# Substitutions in a minibinder against an HTH asnC-type domain-containing protein

Our target is an HTH asnC-type domain-containing protein.

Here is its sequence: MQLDRFDKQILEILTHEDLNLNELSERINLSVSSVHRRIKLLIEANVMTSLKREINYAKLGFKLHILLQVSLSKHDSETFDVFLAEIESIAEVINAYLVTGQSADFIVELVAKDMENYSEILLRRIAKIDNVTALHSSFVIKKYDVFNCHSMLSHI

And here is the starting minibinder: GPRRRTKTFVDFKGNTSTVSYEVKGEPDEDTYFKYFKQGYLAFRRDARRNKRNGEYDDLSDEDKQLLEDFLEVMDEYVEKMEKKIAKRRQ

A model of the two together, with the target as the first chain:
Amino acid sequence: MQLDRFDKQILEILTHEDLNLNELSERINLSVSSVHRRIKLLIEANVMTSLKREINYAKLGFKLHILLQVSLSKHDSETFDVFLAEIESIAEVINAYLVTGQSADFIVELVAKDMENYSEILLRRIAKIDNVTALHSSFVIKKYDVFNCHSMLSHI
Amino acid sequence: GPRRRTKTFVDFKGNTSTVSYEVKGEPDEDTYFKYFKQGYLAFRRDARRNKRNGEYDDLSDEDKQLLEDFLEVMDEYVEKMEKKIAKRRQ
């Protein structure tokens, strides 16, 4: 898959701005049909995986942002599948990562309305999952948006 | 269930409070709150001292607000749980 400069411009813009096809066409100086074709090809190649928006959960009353490290006693696919099935059923979970490291097997990213909401999820759901041996809650004070898409794309 | 739980609080100046404990038997809200409070109050005490000492004066207005918002959320939890526990003793 080779990206030309217009493909890179489309990707750079859409990671930061919500522009429609006409606005993109004007910004990068291509026809609307050319922009549309390029976006279709990027999606078909799985370079652009979705057109989802980041939600400011704090403005919706989710005042807590948590990174939860989870350690499991067994490290096989069956144990991971059981864990992930429960995690996928929790509405407040927004991401989960299988990691390699000293102290955790998963990092689970959650939002919660308050500590009562989070502690209920933790104690009644996650702590009860078979083979969970350790839980480490890190409460996020600030998320920094440090990704520079223009800089990354200039290296490919 | 999990036997070890850890909670970590960190601010913009690297002030850290960590509490780690083991759970015996079924997890319960009162045990969770006990250790949460221990770790959080140590963090809050340090944050209040740092504010008095001017350690936060160089933070942006936005970052100061983020710290205050975090403390407010946690203070609300402590207040609610202490009220709940006080009602049980009556």

Every structure and every effect on binding here is a computed prediction, not a measurement.

## Methionine in place of Pro27, leucine in place of Tyr32

We begin with methionine in place of the binder's Pro27 and leucine in place of Tyr32, and predicted affinity stays about level. Met27, in a loop, rests against the target's Leu123, which proline only brushes. In the first helix, Leu32 keeps the tyrosine's contacts with target Ser119, Leu122 and Leu123 but loses Met115. The pose also shifts, trading some backbone hydrogen bonds, so gains and losses may cancel. The starting design remains the running best.

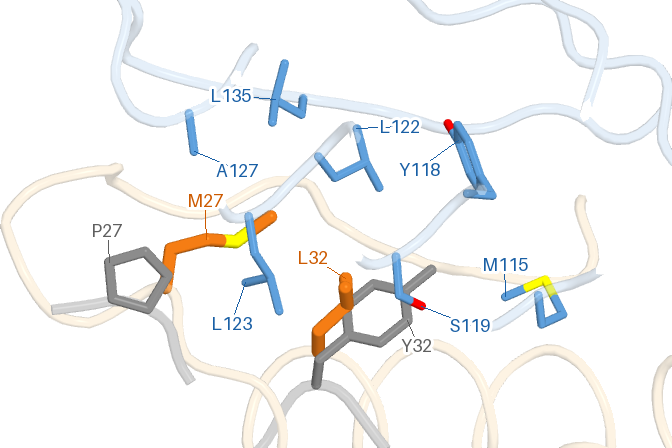
Leucine in place of Tyr32 and methionine in place of Pro27, with old side chains gray, new ones orange, and target residues including Met115, Ser119, Leu122 and Leu123 blue. Each close-up shows one of several predicted models, with close polar atoms joined by dashes; a bond that most other predictions lack is treated as absent in the text.

## Histidine in place of Val10

Histidine in place of Val10 makes little difference in silico. Either side chain, on the binder's first strand, only grazes the target's Ile141, so its chemistry probably matters little. We keep valine.

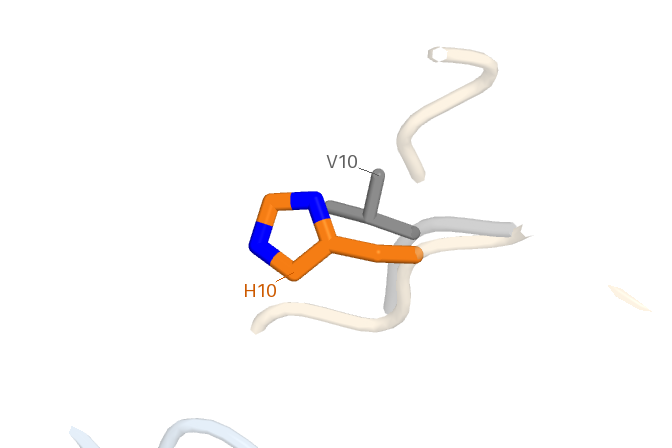
Histidine in place of Val10, with no target residue near enough to draw.

## Glutamate in place of Asp63, proline in place of Phe70

With glutamate in place of Asp63 and proline in place of Phe70, predicted affinity falls. Both sit in the binder's second helix, where Asp63 forms a salt bridge with target Lys142 and Phe70 lies against target Phe139 and Ile141. The variant cannot be placed reliably on the target, so its contacts are unknown. Proline is the natural suspect, since it removes an aromatic ring and disrupts helices, but this trial cannot separate the substitutions. Neither goes forward.

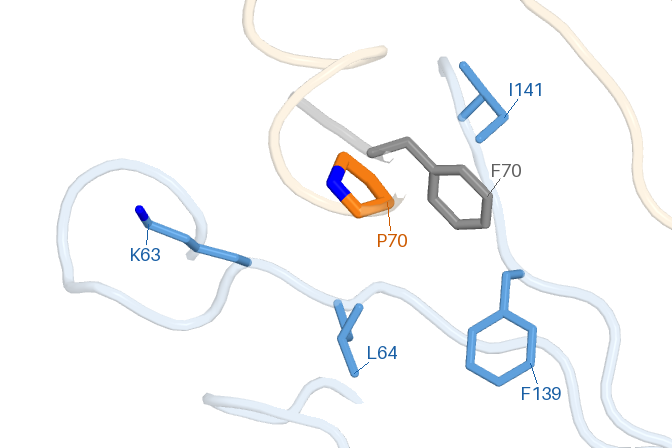
Proline in place of Phe70, with target Lys63, Leu64, Phe139 and Ile141.

## Asparagine in place of Pro2 and Lys7

Now asparagine goes in place of both Pro2 and Lys7, and predicted affinity rises sharply. Binder position 2, in a loop, hardly reaches the target's Thr133 before or after. On the first strand, Lys7 only skims target His136 and Ser137, whereas Asn7 settles against Phe139. The binder's Thr8 also gains packing with target His136, and its Phe36 with target Phe139. A shorter, uncharged residue may let the strand seat better, though this trial alone cannot divide the credit. This becomes the running best.

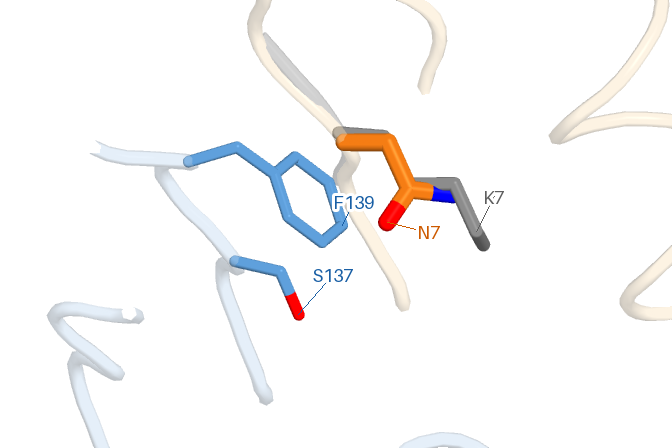
Asparagine in place of Lys7, with target Ser137 and Phe139.

## Glycine in place of Thr8

Glycine in place of Thr8 is expected to reduce affinity. The backbone hydrogen bond to the target's Ser137 survives, but the packing and hydrogen bond with His136 disappear. Plausibly, the cost comes from leaving His136 uncovered and from glycine's flexibility, which suits a strand poorly. Threonine stays.

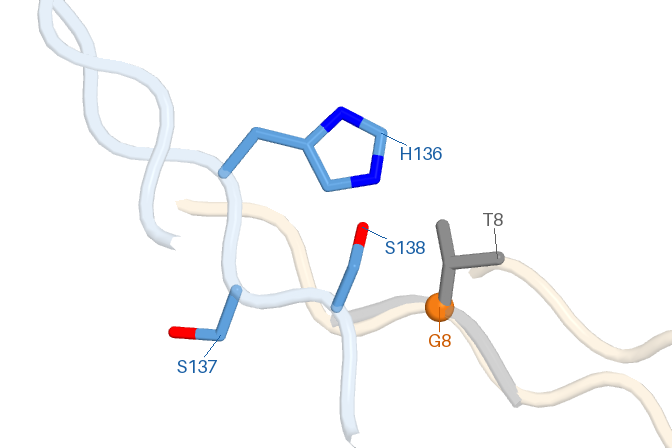
Glycine in place of Thr8, with target His136, Ser137 and Ser138.

## Proline in place of Asn2

Proline in place of Asn2 leaves predicted affinity essentially unchanged. Both residues make only glancing contact with the target's Thr133. Notice that this variant differs from the start only at position 7, so we can credit the earlier large gain to asparagine in place of Lys7. The running best keeps Asn2.

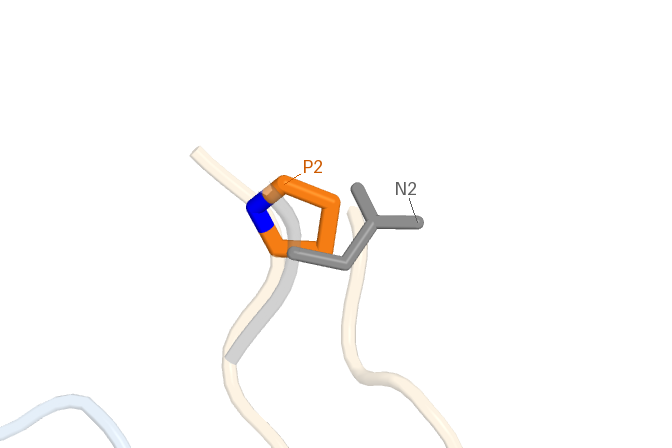
Proline in place of Asn2, with no target residue close enough to show.

## Glutamate in place of Lys34

The variant with glutamate in place of Lys34 underperforms in silico. Neither residue, in the binder's first helix, has a lasting contact with the target, so contacts do not explain this. Reversing the charge might affect the binder's fold or longer-range electrostatics, but that is conjecture. We retain lysine.

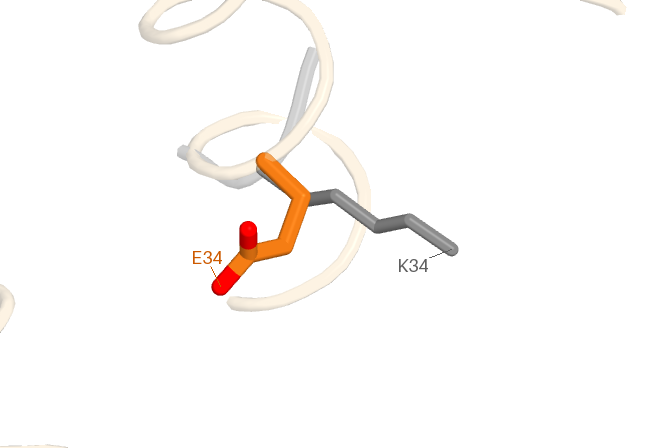
Glutamate in place of Lys34, with no target residue within drawing distance.

## Proline in place of Asn2, leucine in place of Arg3

Pairing proline in place of Asn2 with leucine in place of Arg3 is expected to leave affinity about the same. Pro2, like Asn2, scarcely meets the target's Thr133. On the first strand, Leu3 nestles against target Ala127, Val132, Thr133 and Ala134, a patch the arginine hardly engages. Meanwhile the binder's Arg5 loses its packing with target Leu135, which may offset that. Neither substitution is kept.

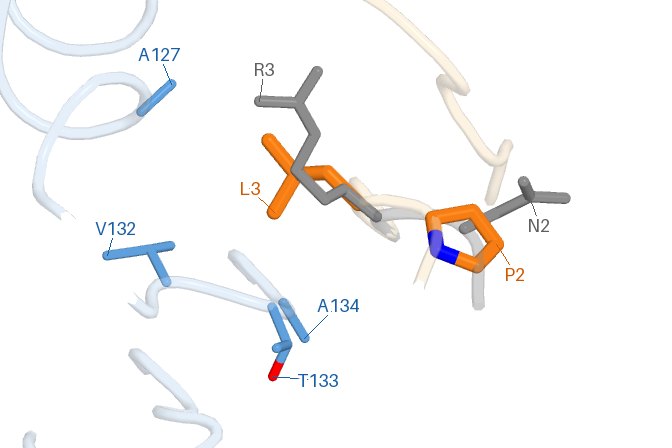
Leucine in place of Arg3 and proline in place of Asn2, with target Ala127, Val132, Thr133 and Ala134.

## Isoleucine in place of Arg5

Isoleucine in place of Arg5 is expected to enhance affinity. Contacts alone do not tell us why: arginine leans on the target's Leu135, while isoleucine only lightly touches Leu123 and Leu135. But those neighbours are hydrophobic, and a reasonable inference is that a nonpolar side chain avoids the cost of holding a charge beside them. Ile5 joins the first strand of the running best.

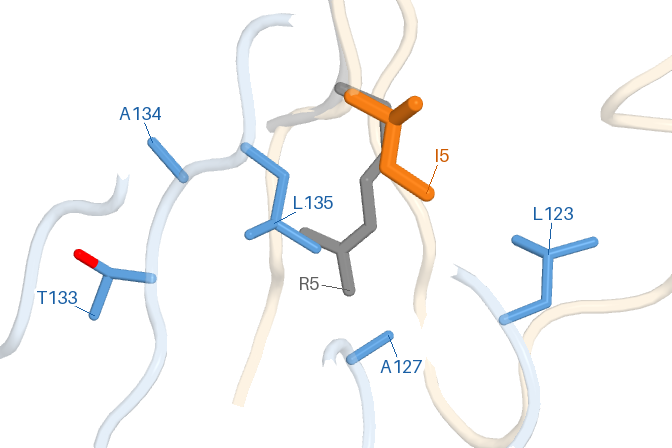
Isoleucine in place of Arg5, with target residues including Leu123, Ala127 and Leu135.

## Lysine in place of Val10, isoleucine in place of Val19

With lysine in place of Val10 and isoleucine in place of Val19, predicted affinity holds steady. Binder position 10 still only grazes target Ile141, and position 19, on the second strand, has no consistent target contact either way. The binder's Phe70 loses its packing with target Ile141 at no evident cost. Both valines stay.

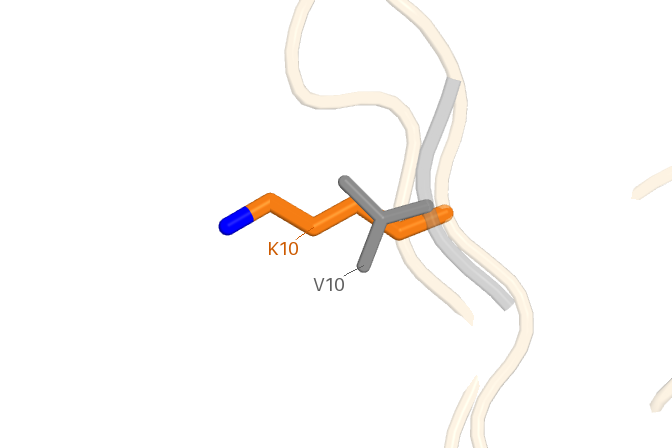
Lysine in place of Val10, with no target residue near enough to appear.

## Phenylalanine in place of Arg4 and Asp11

Phenylalanine in place of both Arg4 and Asp11 roughly matches the running best in silico. On the first strand, position 4 keeps its backbone hydrogen bonds to target Thr133 and Leu135, and Phe11 turns a faint contact with target Ile141 into packing. The binder's Glu62 gains a salt bridge to target Lys142, but its Phe12 comes away from Ile141 and Lys142. This looks like an even exchange, and we keep neither substitution.

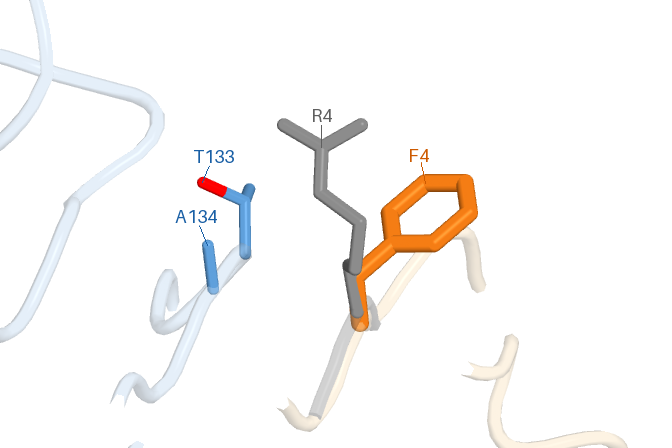
Phenylalanine in place of Arg4, with target Thr133 and Ala134.

## Leucine in place of Arg4

Put leucine in place of Arg4, and predicted affinity hardly moves. Leucine adds contact with the target's Ala134, while the backbone hydrogen bonds to Thr133 and Leu135 persist. This position appears to work mainly through its backbone. Arg4 remains.

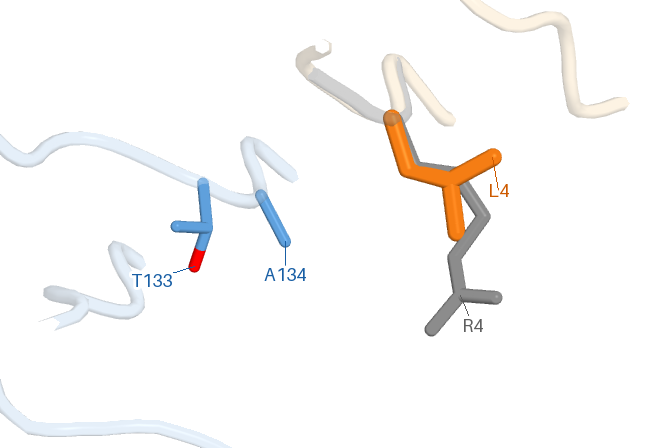
Leucine in place of Arg4, with target Thr133 and Ala134.

## Proline in place of Asn2, alongside Ile5

Proline in place of Asn2 returns, now with Ile5 present, and is about neutral in silico. Where asparagine brushes target Thr133, proline this time lies against Ala127 and Leu135. The binder's Arg3 trades a hydrogen bond to the backbone of target Ala127 for backbone pairing with Thr133. Its Thr8 and Pro27 lose their packing with target His136 and Leu123, respectively. The rearrangements seem to balance, and Asn2 stays.

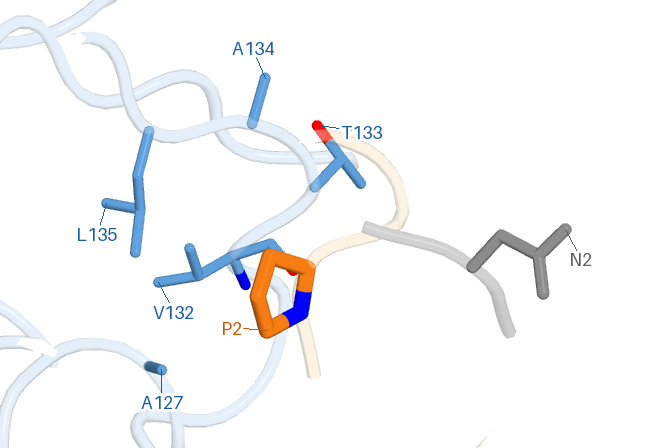
Proline in place of Asn2, the old binder laid onto the new pose, with target residues including Ala127, Thr133 and Leu135.

## Histidine in place of Tyr35

Histidine in place of Tyr35 is expected to have little effect on affinity. Neither ring, in the binder's first helix, engages the target consistently, which fits that result. The running best is unchanged.

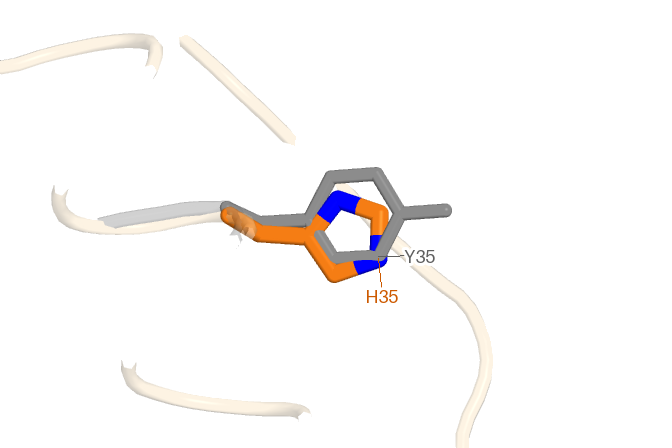
Histidine in place of Tyr35, with no target residue close enough to draw.

## Leucine in place of Phe12

With leucine in place of Phe12, predicted affinity is much as before. Both side chains reach from a binder loop to the target's Ile141 and Lys142, and the binder's Asp63 gains packing against that lysine. An aliphatic side chain apparently serves as well as a ring here. We stay with Phe12.

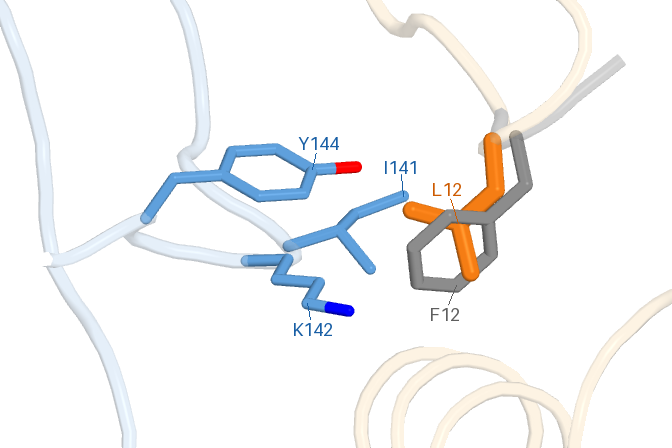
Leucine in place of Phe12, with target Ile141, Lys142 and Tyr144.

## Threonine in place of Asn7

Threonine in place of Asn7 performs on a par with the running best in silico. It sits against the target's Phe139, as asparagine does. This suggests that the advantage over lysine comes from being short or uncharged, and does not require the amide. Asn7 is retained.

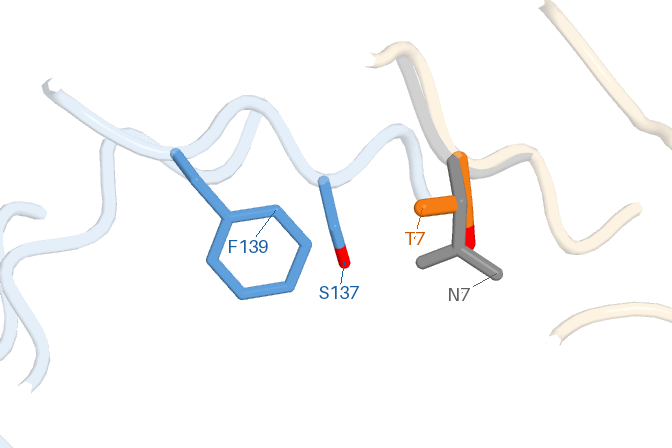
Threonine in place of Asn7, with target Ser137 and Phe139.

## Tyrosine in place of Thr8 and Glu26

Tyrosine in place of both Thr8 and Glu26 brings no clear change in predicted affinity. Tyr8 gives up the hydrogen bond to target His136 but still lies against it and pairs with the backbone of Ser137. In the loop, Tyr26 replaces a salt bridge to target Lys128 with packing.

Compared with glycine, this suggests that covering His136 matters more than hydrogen bonding to it. We should be cautious, because the binder's Arg3, Ile5 and Pro27 gain contacts with target Val132, Leu135 and Ala127, respectively, and these or Tyr26 could compensate. Neither tyrosine goes forward.

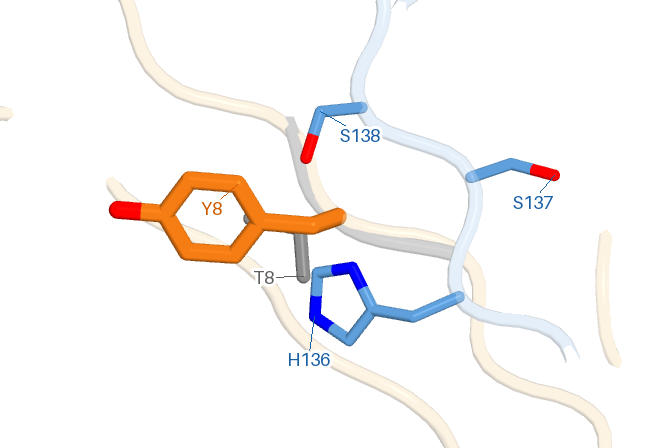
Tyrosine in place of Thr8, with target His136, Ser137 and Ser138.

## Lysine in place of Arg4, leucine in place of Ile5

With lysine in place of Arg4 and leucine in place of Ile5, predicted affinity stays about level. Lys4 preserves the backbone hydrogen bonds to target Thr133 and Leu135, and Leu5 meets target Leu135 more fully than isoleucine does. Nonpolar character, more than exact shape, seems to count at position 5. The running best stands.

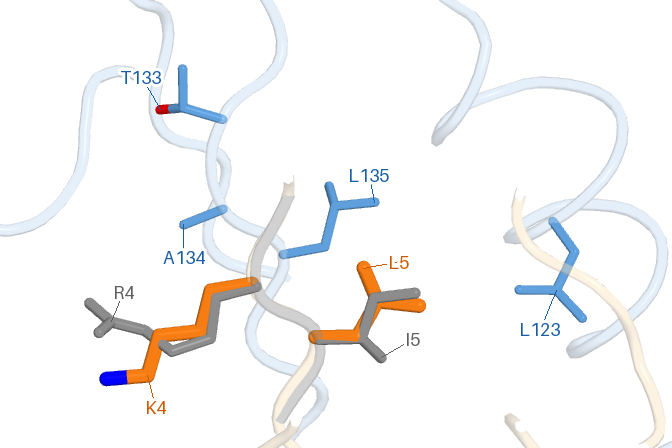
Lysine in place of Arg4 and leucine in place of Ile5, with target Leu123, Thr133, Ala134 and Leu135.

## The overall best, and what this target wants

The overall best carries asparagine in place of Pro2, isoleucine in place of Arg5 and asparagine in place of Lys7. It far outperforms the start in silico, and its interface is predicted with confidence.

Here is its sequence: GNRRITNTFVDFKGNTSTVSYEVKGEPDEDTYFKYFKQGYLAFRRDARRNKRNGEYDDLSDEDKQLLEDFLEVMDEYVEKMEKKIAKRRQ

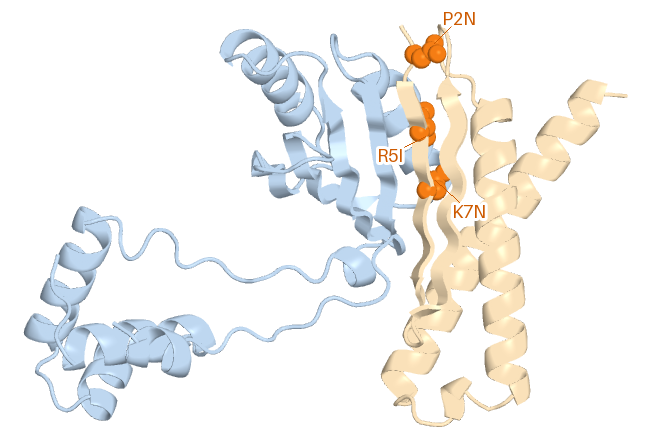
The whole final complex, with the target pale blue, the binder pale orange, and side chains that differ from the start as orange spheres.

So what do the predictions favor? First, a binder strand whose positions 4, 6 and 8 pair with the backbone of target Thr133, Leu135 and Ser137. Along it, they favor a nonpolar residue at position 5, near target Leu123 and Leu135, a short, uncharged one at position 7, against target Phe139, and a side chain at position 8 that covers target His136. Binder positions 2, 4 and 10 tolerate everything tried.

Second, the favored design covers the target's hydrophobic surface around Met115, Leu122, Leu123, Phe139 and Ile141 with its own Tyr32, Phe36, Phe70, Met74 and Tyr77, plus phenylalanine or leucine at position 12. Salt bridges join binder Glu26, Asp63 and Lys80 to target Lys128, Lys142 and Glu116, respectively. Most of these contacts are not tested individually.

The predictions argue against arginine at binder position 5, lysine at 7, glycine at 8, glutamate at 34, and probably proline at 70. They give little reward for extra packing alone, and appear to prefer a well-paired strand with uncharged side chains beside the target's hydrophobic residues.